# Mutations in a minibinder against the CRISPR protein Cmr5

The binder covered a largely helical surface of Cmr5, a CRISPR type III-B/RAMP module-associated protein from Verrucomicrobiota. Alanines, leucines and aromatic residues formed a nonpolar patch there, bordered by polar and charged side chains. The 63-residue minibinder met this surface with its second and third helices.

Target sequence: MKNLEQIRAANALAYAEAGVNTRGSQGGEVVKKLPALIMSNGLLAAGAFAYAKGLGEGWYVCFDHLARHLAHEDVGVVPRDKGNLKAMLDYLTKEADSGTLKQATDEALAWLCYAKRFVKKDNEEEAKE

Starting binder sequence: MSLDDFEDMWFERHQARKTSEERSALADEMFEEAQANYSREEVSLFLRRLFRRLRAAEEEANQ

Co-folded model of the target and the binder:
């Protein structure tokens, strides 16, 4: 049986090790920039920005994994079928109350704390060599 | 320009782009411009409204 911290870490590691695009088109790791955007504009606005950038873009990809974590059976902040960016945003804008949005925001930030630690910086690895 | 006019401009430019790379570059430019010209609250509201428009347009295109 896993506790929430273990689930956060496992899902964040899965994102970091998935071999997916973790960088935005302007450069830099999305997980380094996303917490500030969520805190300044909110989860919904941050998600909308990621959606506008398009499928496959690093912001969109990061949000898909974030949504997957929120829909994880042992996390349960959003329904099991809302584990992708598009479905999560539809749910949070149309169906969820403010309490659910707050819970989703808090959990997203907690997940991002783990994701930030697991996503490697190319420059740091290069500089050590 | 008004927030409504800015939203319309971003939406129309987005629909005119054909690649994900062009749409991503547009989003970066328009978001930076929005932050420079509108309050944090206005930007947040505008992005939520833009999402609904882009979502609806995607649904229509898939039919």

Every structure and every effect on binding described here was computed, and none was measured. A script chose the mutations, and each design was built on and compared with the running best, initially the starting binder.

## Design 1: S to N at position 24, L to V at 47, R to W at 48

In helix 2, binder S24 had hydrogen-bonded to target S25 and K53. In helix 3, L47 and R48 had rested against target A45 and L44, respectively. Were the binder to take on these mutations, the predicted result would be a large loss of binding. No reliable bound structure emerged, so the cause could not be traced.

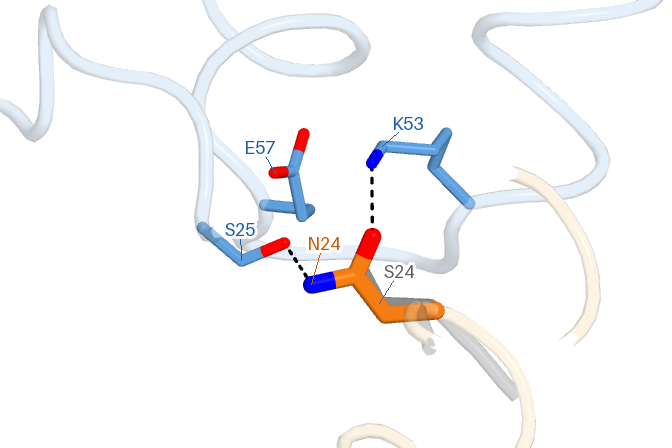
S to N at position 24 beside target S25, K53 and E57, with the old side chain gray, the new one orange and target residues blue. Here and below, any dashes link polar atoms that lie close in one sampled model; the text follows the consensus of the predictions, so the two can differ.

## Design 2: R to L at position 48

Binder R48, which lay against target L44, became leucine. The design was flagged as probably tighter than the running best and replaced it. L48 kept that contact, although binder S24 and R52 each lost a hydrogen bond involving backbone. A nonpolar side chain presumably suited the target leucine better than a charged one did.

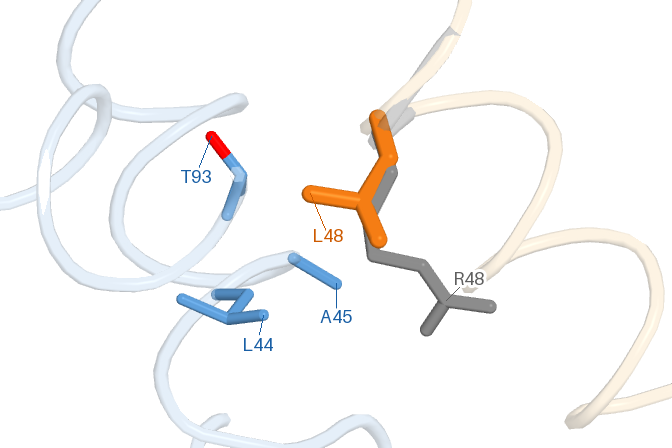
R to L at position 48, with target L44, A45 and T93.

## Design 3: S to A at position 24, R to Q at 40, F to E at 51

Binder S24 had hydrogen-bonded to target S25, K53 and E57. In helix 3, R40 had met target S40 and N41, and F51 had covered target A48, Y51 and L89. With these mutations, the binder was expected to hold about as before, and the running best stood. A24 lost the serine's bonds, Q40 added one to the backbone of target S40, and E51 kept the ring's neighbors. Gains and losses may have offset each other.

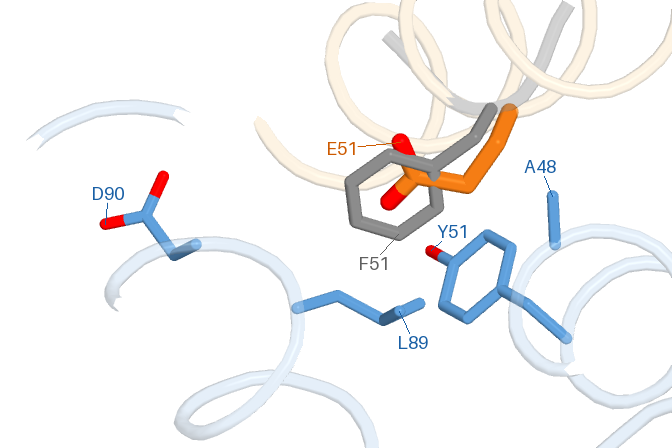
F to E at position 51, with target A48, Y51, L89 and D90.

## Design 4: L to R at position 48, L to T at 54, R to H at 55

Along helix 3, L48 had touched target L44, L54 had touched target Y51 and A52, and R55 had formed a salt bridge with target D90. The computed verdict was destabilizing for binding. R48 still reached target L44, but T54 only grazed target Y51, and H55 lacked the bridge. Undoing the earlier gain at position 48 probably contributed, perhaps along with these lost contacts.

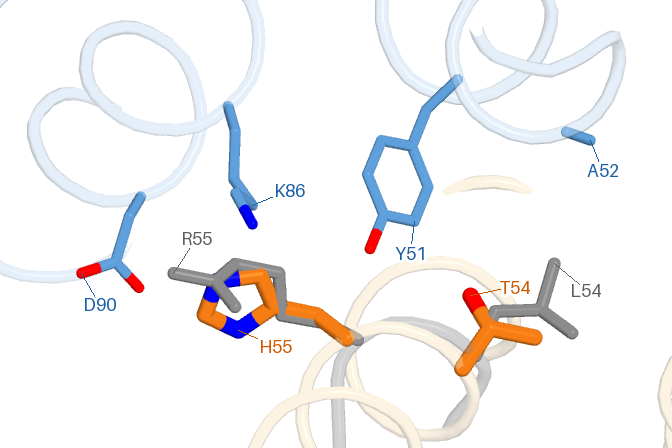
R to H at position 55 and L to T at 54, with target Y51, A52, K86 and D90.

## Design 5: D to W at position 28, E to V at 58

Binder D28 in helix 2 and E58 in helix 3 had formed salt bridges with target K53 and K86, respectively. Adopting both mutations would, by prediction, weaken binding greatly. The variant could not be placed with confidence, but replacing acids with hydrophobic groups plausibly deprived both lysines of partners.

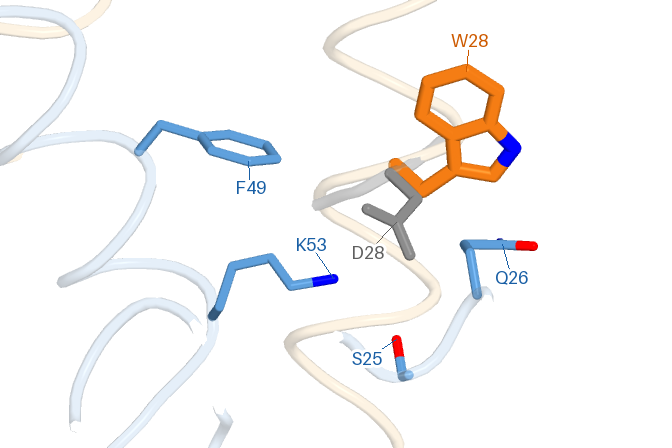
D to W at position 28, overlaid on the earlier design's pose, with target S25, Q26, F49 and K53.

## Design 6: E to W at position 58

Tryptophan replaced binder E58, which had hydrogen-bonded to target Y51 and paired with target K86. This design registered as probably far looser than the running best. W58 scarcely reached either residue, and a new bond from binder H14 to the backbone of target A52 did not compensate. The site appeared to favor a carboxylate over a bulky ring.

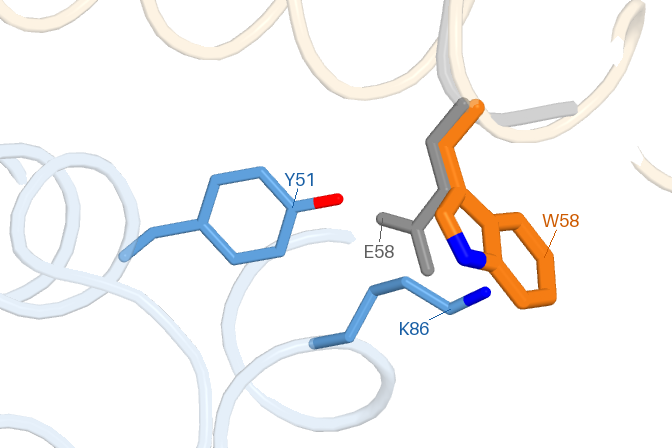
E to W at position 58, with target Y51 and K86.

## Design 7: D to S at position 28, L to F at 47

Binder D28 had bonded to target S25, Q26 and K53, while L47 had touched target A45. With serine and phenylalanine there, predicted binding was about the same, and neither was kept. S28 traded the salt bridge to target K53 for a hydrogen bond, and F47 spread across target A45, A48 and F49. Broader packing may have balanced weaker polar contacts.

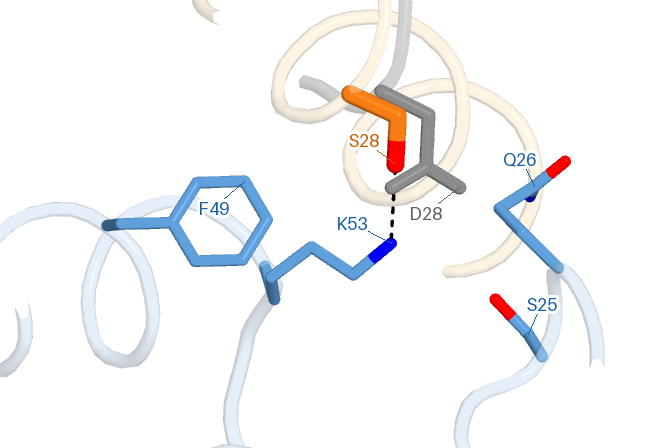
D to S at position 28, with target S25, Q26, F49 and K53.

## Design 8: D to E at position 28, R to Y at 40, L to K at 47

Binder D28 had paired with target K53, R40 had met target S40 and N41, and L47 had covered target A45. The combination was computed to be strongly destabilizing for binding. No dependable pose was found. Burying a lysine against the nonpolar patch was one possible cost, though it was never tested alone.

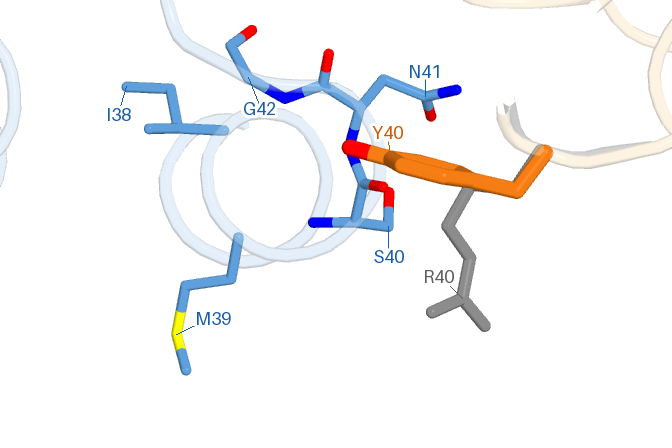
R to Y at position 40, overlaid on the earlier design's pose, with target I38 through G42.

## Design 9: L to V at position 48, F to Y at 51

Binder L48 had contacted target L44, and F51 had sat against target A48, Y51 and L89. Taking on both mutations was predicted to improve binding, and this design became the running best. Those contacts survived, while binder Y51 added hydrogen bonds to target D90 and the backbone of target K86. The new hydroxyl offered a likely explanation, although its effect was not separated from that of V48.

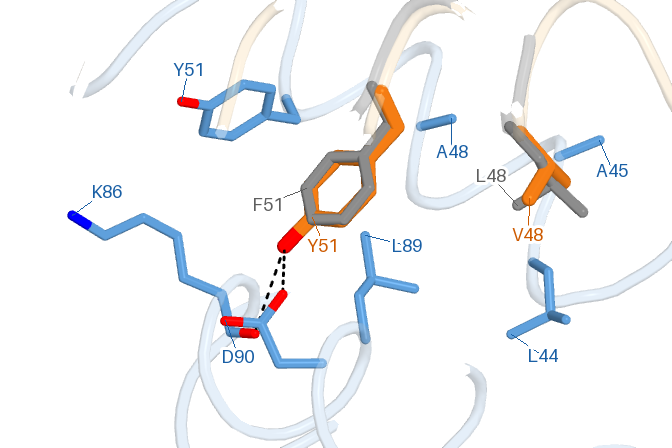
F to Y at position 51 and L to V at 48, with target L44, A48, Y51, K86, L89 and D90.

## Design 10: R to V at position 55, E to D at 58

Binder R55 had bridged to target D90 while lying near the like-charged target K86, and E58 had engaged target Y51 and K86. With these shorter side chains, the binder was expected to bind much as before, leaving the running best unchanged. Both bridges disappeared, but D58 still bonded to target Y51, and binder E59 paired with target K86. That substitute bridge and reduced repulsion may have covered the losses.

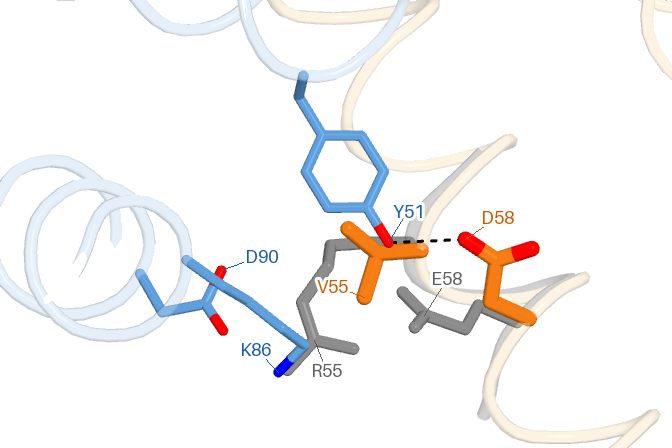
R to V at position 55 and E to D at 58, with target Y51, K86 and D90.

## Design 11: F to Y at position 31, V to A at 48, R to H at 55

Binder F31 in helix 2 had lain against target L37 and F49, V48 had touched target L44, and R55 had paired with target D90. The modelled effect on binding was severely destabilizing. Y31 gained a hydrogen bond to target N41, but A48 made no lasting contact and H55 lost the bridge. Alanine was probably too short for its site, though any of the mutations could have contributed.

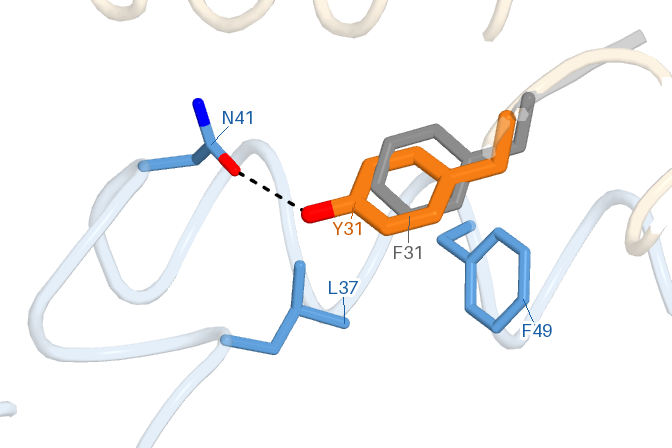
F to Y at position 31, with target L37, N41 and F49.

## Design 12: S to D at position 24, V to P at 43

Binder S24 had bonded to target S25, K53 and E57, whereas V43 had only brushed target N41. Were both replaced, the expected result would be weaker binding. D24 gained a salt bridge to target K53 but approached the negative target E57. Binder S44 also lost its hydrogen bonds to target N41, possibly because the adjacent proline distorted helix 3.

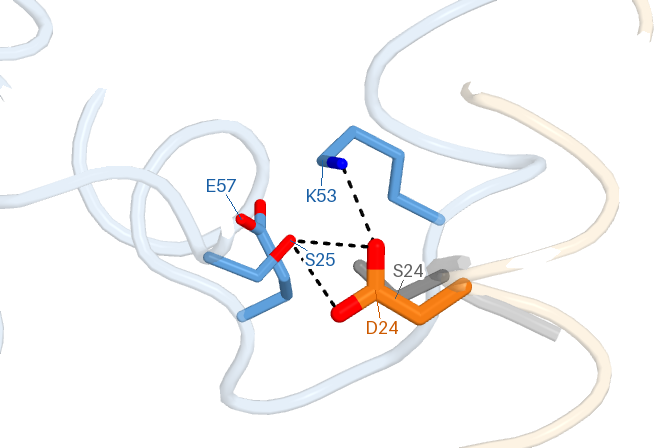
S to D at position 24, with target S25, K53 and E57.

## Design 13: V to M at position 48, R to E at 55

Binder V48 had touched target L44, and R55 had lain near both target K86 and D90. The design was flagged as probably much looser than the running best. M48 preserved its contact. E55 paired with target K86 but sat near target D90, and binder E58 lost its own bridge. The charge reversal seemingly added repulsion while displacing an existing partner.

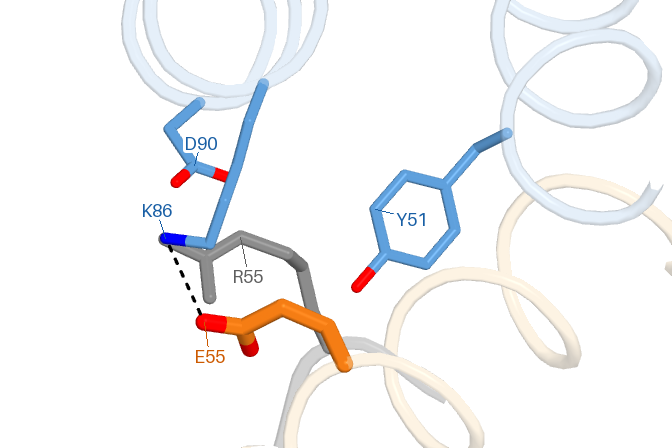
R to E at position 55, with target Y51, K86 and D90.

## Design 14: A to L at position 27, D to Q at 28

In helix 2, A27 had fitted against target A52 and K53, and D28 had bonded to target S25, Q26 and K53. With these mutations, the binder was predicted to bind less avidly. L27 additionally reached target F49, but Q28 merely touched target Q26. The extra packing apparently failed to repay the lost salt bridge and hydrogen bonds.

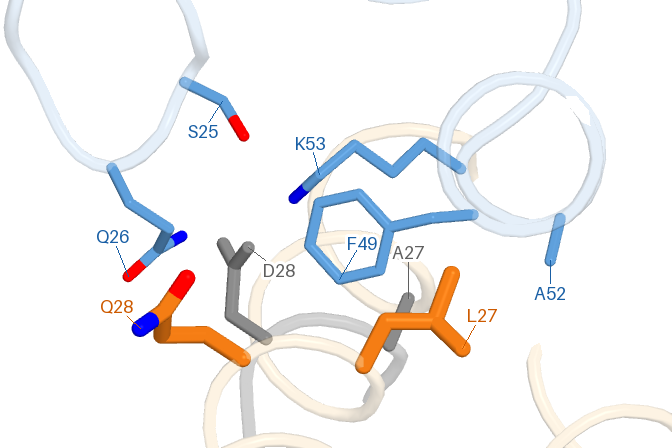
D to Q at position 28 and A to L at 27, with target S25, Q26, F49, A52 and K53.

## Design 15: A to G at position 16, F to L at 31, R to D at 40

Binder A16, in a loop, had made no steady contact. F31 had touched target L37 and F49, and R40 had met target S40 and N41. The computed verdict was stabilizing for binding, making this the running best. G16 stayed off the interface, L31 touched only target F49, and D40 kept only the backbone hydrogen bond to target N41. Elsewhere, binder R23 and V48 gained contacts while S24 and L54 lost some. These shifts did not clearly explain the improvement.

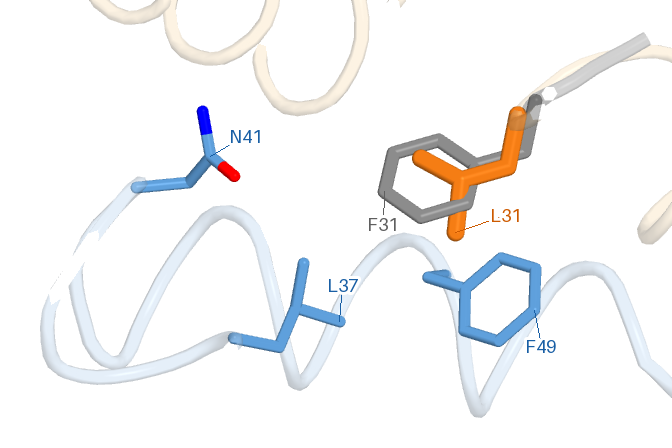
F to L at position 31, with target L37, N41 and F49.

## Design 16: D to E at position 40, Y to P at 51, L to M at 54

Binder D40 had bonded to target N41, binder Y51 had bonded to target K86 and D90, and L54 had leaned on target Y51. Making these changes would be expected to cause a large loss of binding. No trustworthy complex was obtained. Proline removed the ring and its hydroxyl, and may also have disrupted helix 3.

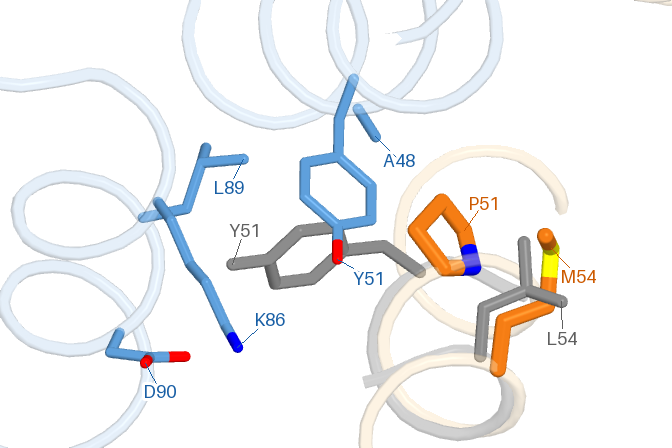
Y to P at position 51 and L to M at 54, with target A48, Y51, K86, L89 and D90.

## Design 17: M to L at position 30, V to A at 43, E to R at 58

Binder M30 in helix 2 and V43 in helix 3 had skimmed target A52 and N41, respectively, while E58 had engaged target Y51 and K86. This design emerged as probably far looser than the running best. Its placement was uncertain, but arginine near target K86 would plausibly have turned attraction into repulsion.

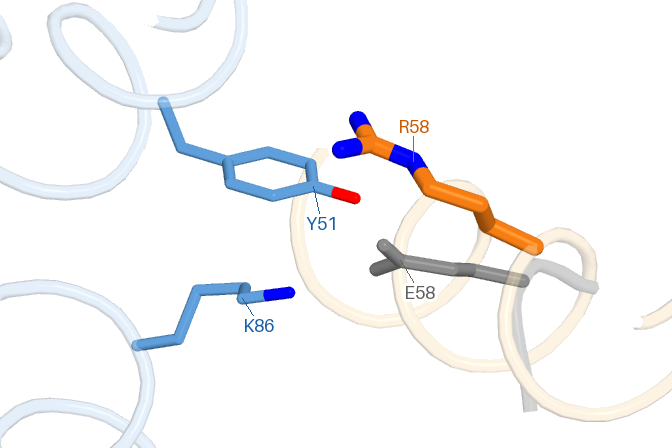
E to R at position 58, overlaid on the earlier design's pose, with target Y51 and K86.

## Design 18: S to K at position 24, Y to H at 51

Binder S24 had bonded to target S25, K53 and E57, and binder Y51 had combined nonpolar packing with bonds to target K86 and D90. With lysine and histidine in their places, the binder was predicted to bind far less avidly. No convincing pose resulted. Lysine may have crowded or repelled target K53, and histidine may have fitted the tyrosine's site poorly.

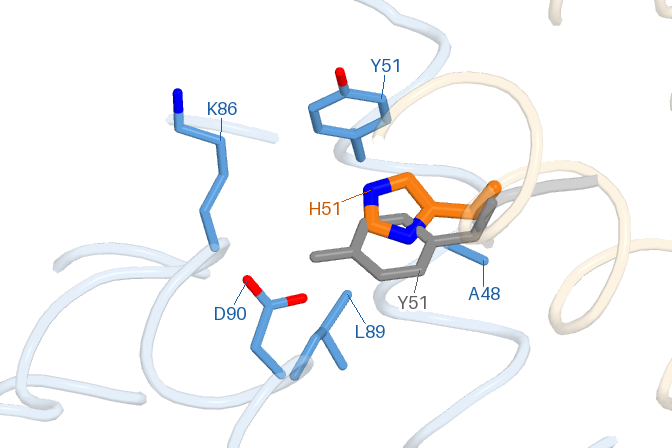
Y to H at position 51, overlaid on the earlier design's pose, with target A48, Y51, K86, L89 and D90.

## The final design and the target's preferences

Design 15 was the overall best, with predicted binding far better than at the start. It carried A to G at position 16, F to L at 31, R to D at 40, R to V at 48 (by way of L) and F to Y at 51.

Final binder sequence: MSLDDFEDMWFERHQGRKTSEERSALADEMLEEAQANYSDEEVSLFLVRLYRRLRAAEEEANQ

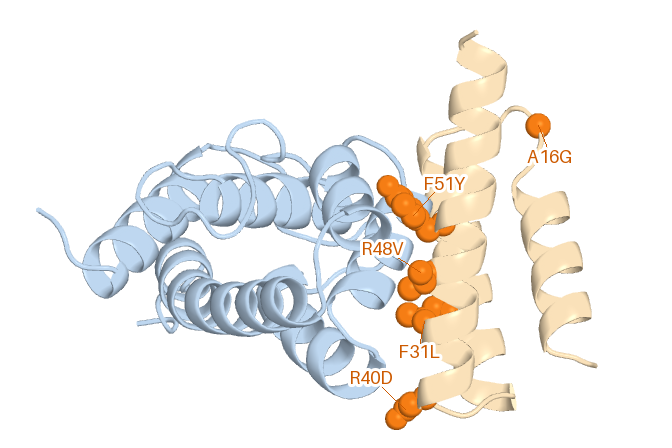
The final complex, with the target pale blue, the binder pale orange and side chains that differ from the start as orange spheres.

The predictions favored a nonpolar center, with binder A27, L31, L47, V48 and L54 covering target L44, A45, F49, Y51 and A52. Position 48 did best with valine or leucine, and leucine's advantage over arginine was the only gain isolated to one mutation. At binder position 51, tyrosine supplied both packing and hydrogen bonds, although glutamate was tolerated in one combination.

Around this center, the predictions favored matched polar partners: a small residue such as serine at 24, aspartate at 28 facing target K53, serine at 44 facing target N41, and especially an acid at 58 near target Y51 and K86. Arginine at 55 paired with target D90, but valine was tolerated in a design where binder E59 engaged target K86.

Changes to avoid, inferred mostly from combined mutations, were removing the acid at 58, placing proline in helix 3, enlarging position 24, and introducing lysine at 47, alanine at 48, or histidine or glutamate at 55.